# A minibinder against a DUF1330 domain

The target is a DUF1330 domain-containing protein from Actinomycetes.

Target sequence: MAAYVISEVEILNQTLADEYRRLAEASIHRYGGRYVVRGAQPEPVEGAWPPGRRLVIVEFPDMDRAKEWYASPEYAEALKMRQSALDRRLLFAEGLPE

Starting binder sequence: QSADEEDLMMERVYEDKIEELRRNRPPDPDFHLWFIKMHIRNRNHYRNRRLRRANGGGAQQEQQEQQEEQQEIQQEQQLQQQAAASAAAYQ

Every structure and outcome here is a computed prediction, not a laboratory measurement.

## The surface around target K67 and F92

The first variant carries F35M, in the binder's second helix, where F35 rests against target K67, Y70 and F92. The predicted interface is far less stable than that of the starting design, which remains the incumbent, the best design so far. The variant cannot be placed on the target with confidence. Methionine is hydrophobic, but its flexible chain probably cannot replace a broad, rigid ring between two aromatic neighbours.

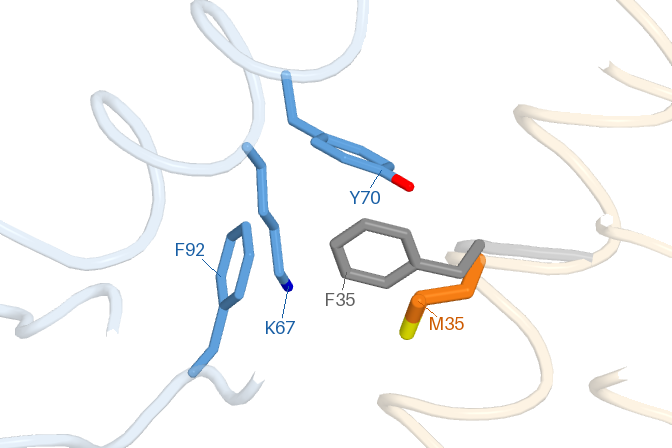
F35M beside target K67, Y70 and F92, with the old side chain in gray, the new one in orange and target residues in blue. Here and below, any dashes link polar atoms that lie close in one sampled model; only those that persist from model to model count as bonds in the text.

F35W puts a larger ring system in place of the same phenylalanine. In the model, the complex is greatly destabilized. No reliable binding arrangement emerges, which suggests that aromatic character alone is insufficient and that the site also selects for size and shape.

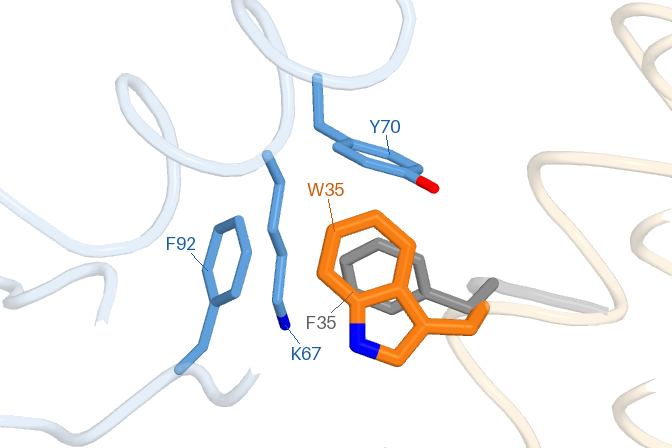
F35W beside target K67, Y70 and F92.

One helical turn away, F31W enlarges a binder residue that lies against target M63, K67 and F92. The prediction is a regression from the incumbent, though milder than those at position 35. This variant's placement is also uncertain, so a poor fit of the bulkier indole is only a possible explanation.

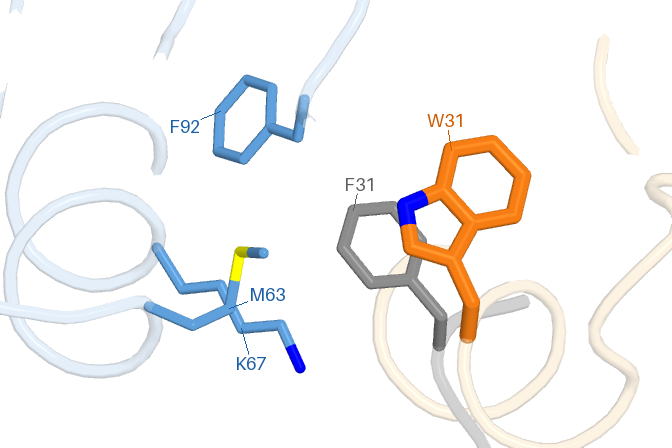
F31W beside target M63, K67 and F92.

## The first helix opposite target K80 and Q83

D16Q removes a negative charge from the binder's first helix, where D16 only grazes target Q83. Relative to the incumbent, the variant is predicted to bind about equally well, and it is not kept. Q16 forms a hydrogen bond with target Q83, but such a bond may gain little when both amides could otherwise bond to water.

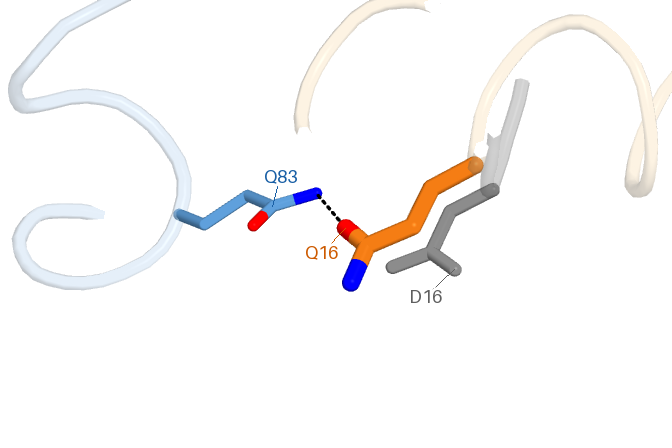
D16Q beside target Q83.

E6K reverses the charge of binder E6, which forms a salt bridge with target K80. The variant behaves in the model as a severely compromised binder, and it has no dependable position on the target. The likely cause is that an attraction to K80 becomes a repulsion between two lysines.

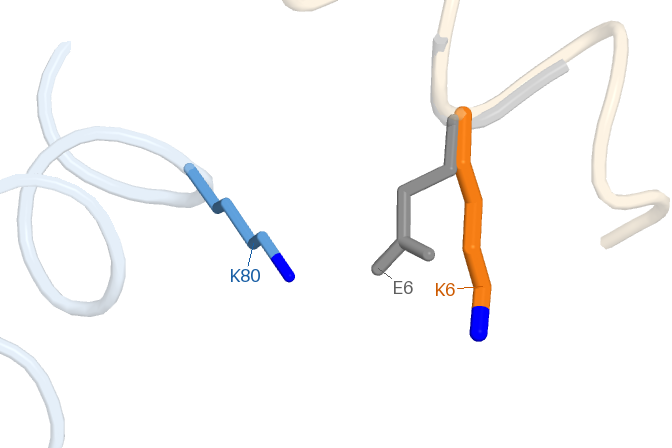
E6K beside target K80, with the variant superimposed on the earlier design's pose.

E6Y replaces the same salt-bridging glutamate with a neutral aromatic residue. The resulting interface is predicted to be far less stable, and again the binder's placement is unresolved. Repulsion cannot explain this result, so losing the acidic group may be costly in itself, although tyrosine's bulk could contribute.

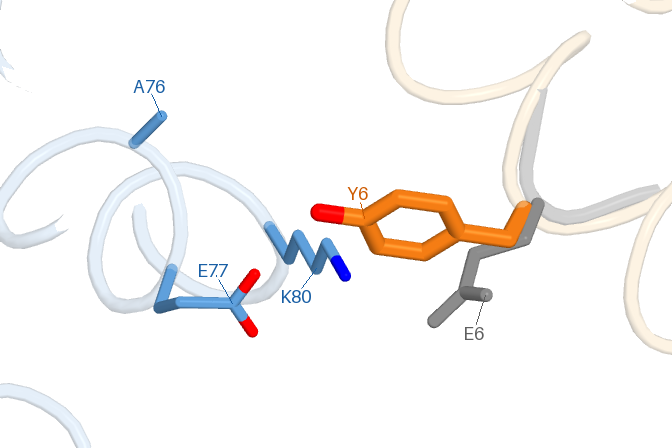
E6Y beside target A76, E77 and K80, with the variant superimposed on the earlier design's pose.

## The target helix bearing K67 and Y70

H39F alters a residue of the binder's second helix that leans on target Y70. When this substitution is modelled, the complex is greatly stabilized, and the variant becomes the incumbent.

F39 meets the same tyrosine, so the gain plausibly lies in the quality of the contact: a phenyl ring is more hydrophobic than an imidazole and has no polar nitrogens to strip of water. Elsewhere, binder K17 is no longer close to the like charge of target R88, and binder F31 loses contact with target M63.

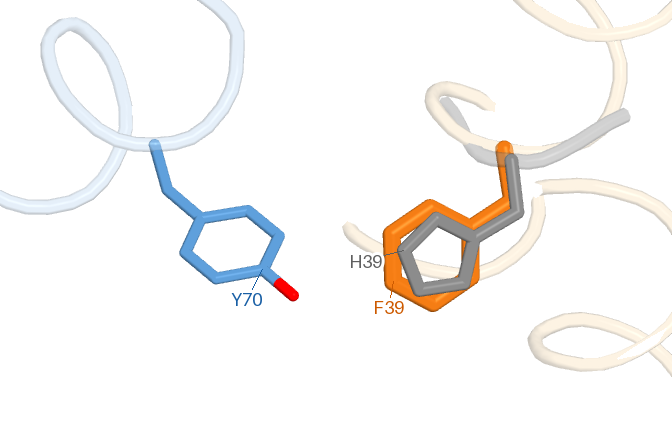
H39F beside target Y70.

With F39 in place, F35I puts a branched aliphatic side chain where the binder's ring meets target K67, Y70 and F92. The computed result is a large regression from the incumbent. I35 merely brushes Y70, and binder K17 loses its hydrogen bond to that tyrosine. Together with the methionine and tryptophan variants, this suggests that position 35 needs the particular reach and flat shape of phenylalanine.

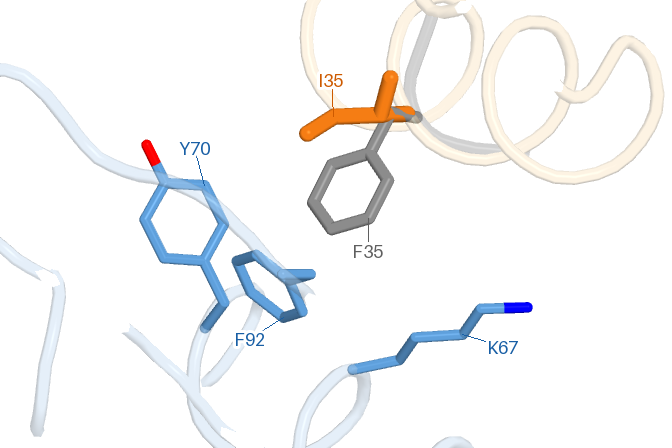
F35I beside target K67, Y70 and F92.

K17W replaces the binder's first-helix lysine that hydrogen bonds to target Y70 while lying near the positive charge of target R82. Compared with the incumbent, the variant is expected to bind far more poorly. The model settles on no trustworthy arrangement. Any relief of charge repulsion is apparently outweighed, perhaps by the loss of the lysine's hydrogen bond or by the bulk of the indole.

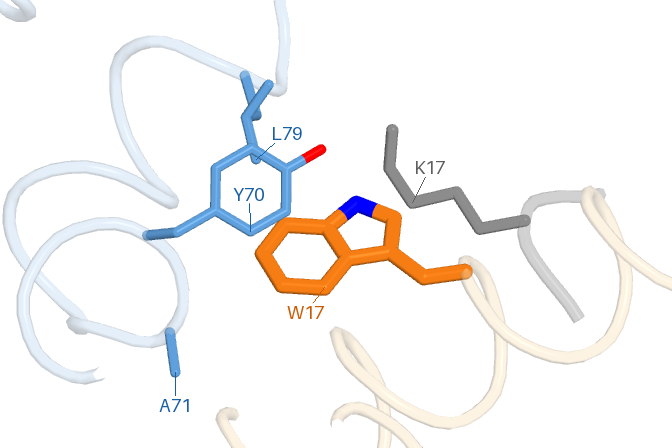
K17W beside target Y70, A71 and L79.

W34E introduces an acid into the binder's second helix, where W34 lies along target K67. The variant is predicted to be a much weaker binder. E34 does form a salt bridge with K67, but other contacts shift: binder M38 leaves target Y70, binder M10 and V13 reach target P73 and A76 respectively, and binder E6 approaches the like charge of target E77. A lysine offers a long hydrocarbon stem as well as a charge, and covering that stem with a ring seems to be worth more here than pairing with its tip.

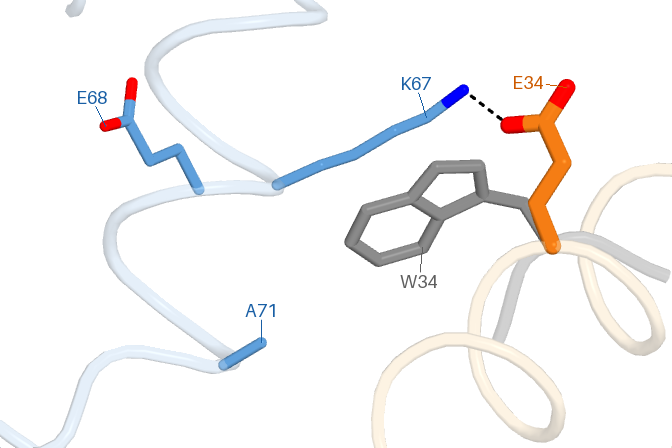
W34E beside target K67, E68 and A71.

## The stretch from target Y70 to K80

M9E places an acid in the binder's first helix, where M9 sits against target K80. The predicted interface is more stable, and this variant, carrying H39F and M9E, becomes the incumbent.

E9 keeps the side-chain contact with K80 and adds a salt bridge, so it probably gains an attraction while giving up little packing. Binder M10 also gains contact with target P73, and binder V13 with target A76 and L79, while binder M38 draws away from target Y70 and A71.

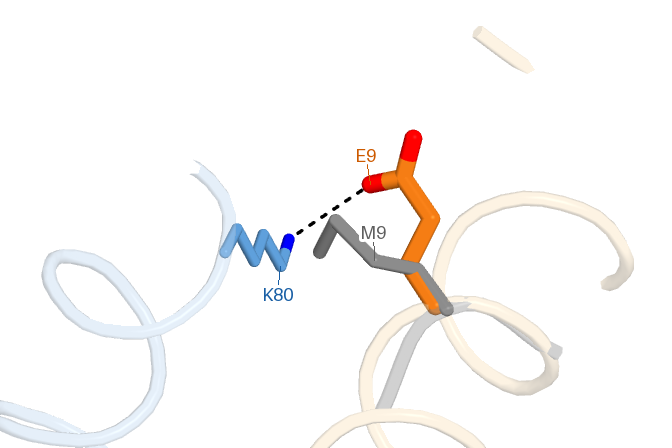
M9E beside target K80, with the earlier binder superimposed on the variant's pose.

M38A shortens that second-helix methionine, which now only skims target A71. In the model, the complex is stabilized, and M38A joins H39F and M9E in the incumbent.

A38 itself hardly reaches A71. However, binder W34 now contacts that target alanine, and binder Y14 regains its starting contact with target L79. The E9 salt bridge is lost, as are the contacts of binder M10 with target P73 and binder V13 with target A76. Removing a long, little-used side chain may let the aromatic residues settle more closely onto the target.

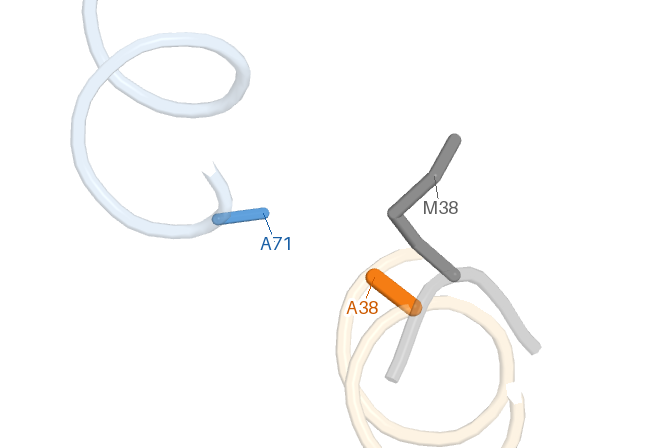
M38A beside target A71.

V13I adds one carbon to a residue of the binder's first helix that makes only glancing contact with target L79. The prediction shows essentially no change from the incumbent, and valine stays. I13 lightly brushes target L79 and K80, presumably burying too little extra surface to matter.

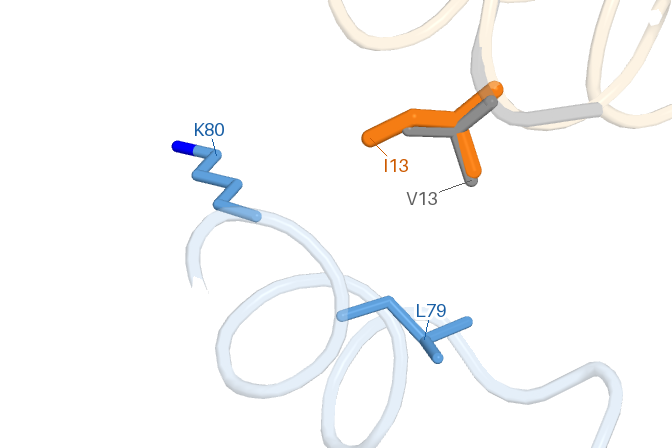
V13I beside target L79 and K80.

F39H restores the starting histidine where binder F39 rests on target Y70. Relative to the incumbent, this makes a poorer predicted binder, and phenylalanine stays. H39 touches target Y70 and A71, binder E9 recovers its packing and salt bridge with target K80, and binder M10 returns to target P73. Meanwhile, binder Y14 and K17 both lose contact with target L79. Phenylalanine is thus preferred in two sequence backgrounds, which supports the inference that a nonpolar ring suits Y70.

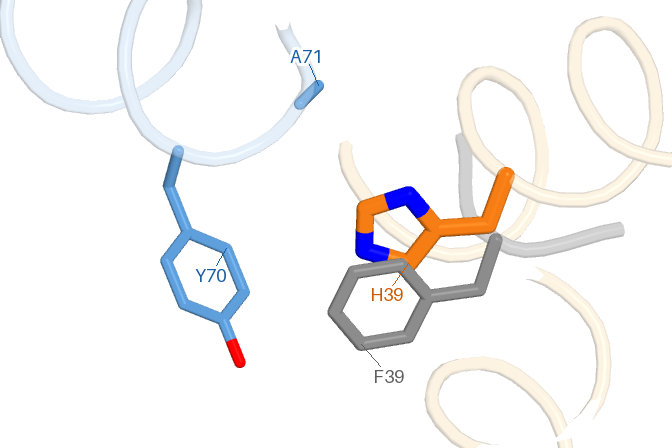
F39H beside target Y70 and A71.

K17F replaces a binder lysine that, in the incumbent, hydrogen bonds to target Y70, lies against Y70 and L79, and remains near target R82. The modelled variant behaves as a severely compromised binder. F17 still contacts Y70 and L79 but cannot make the hydrogen bond, and binder Y14 loses its hold on L79. Since tryptophan also fares badly here, the position probably favors a slender side chain with a hydrogen-bond donor at its tip.

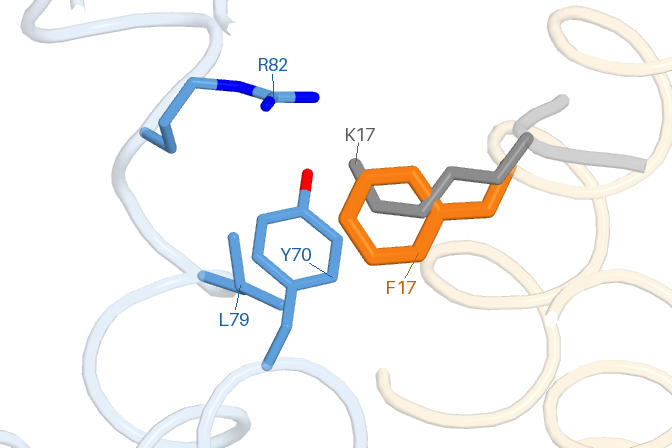
K17F beside target Y70, L79 and R82.

E6D shortens binder E6, which by now has only marginal contact with target K80. The predicted interface is about as stable as before, and the incumbent stands. D6 makes no persistent contact with the target. Set beside E6K and E6Y, this suggests that negative charge matters more here than a particular salt bridge, although those substitutions were made in the starting design, where E6 is more closely engaged.

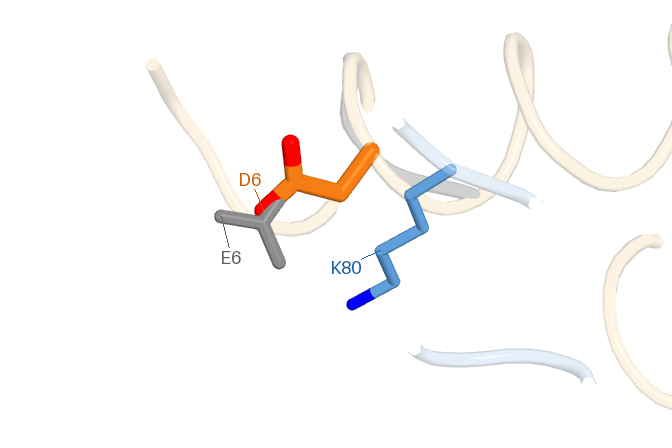
E6D beside target K80.

## The interface as a whole

The best design overall carries M9E, M38A and H39F. It is predicted to bind far better than the starting design, and its interface is modelled with confidence.

Final binder sequence: QSADEEDLEMERVYEDKIEELRRNRPPDPDFHLWFIKAFIRNRNHYRNRRLRRANGGGAQQEQQEQQEEQQEIQQEQQLQQQAAASAAAYQ

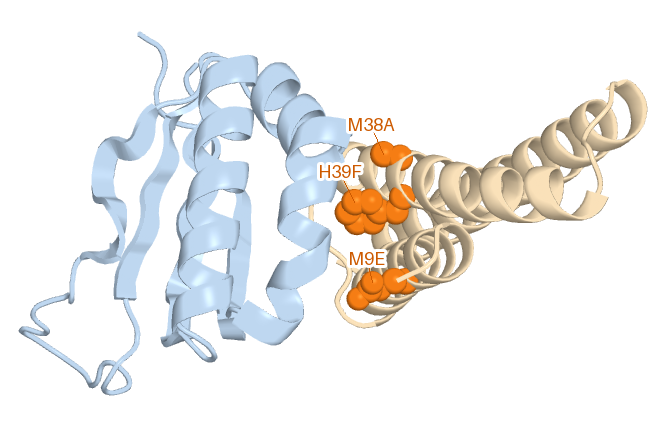
The final complex, with the target in pale blue, the binder in pale orange and the side chains changed by M9E, M38A and H39F as orange spheres.

The predictions favor an aromatic face on the binder's second helix, with F31, W34, F35 and F39 together covering target K67, Y70, A71 and F92. Nearby, binder N42 hydrogen bonds to the backbone of target A71. Phenylalanine is preferred to methionine, isoleucine or tryptophan at position 35, to tryptophan at 31 and to histidine at 39. Position 34 does far better with its large ring than with a salt-bridging glutamate, while position 38 does better with a small alanine than with methionine.

On the binder's first helix, M10 and Y14 supply packing across target A76, L79 and K80, though neither was varied. The predictions favor lysine at position 17, bonded to target Y70, and acidic residues at positions 6 and 9 near target K80, even though neither keeps a salt bridge in the final model. The modest changes tried at positions 13 and 16 make little difference. The substitutions to avoid on this helix are those that put a bulky aromatic residue at 17 or trade the acid at 6 for lysine or tyrosine.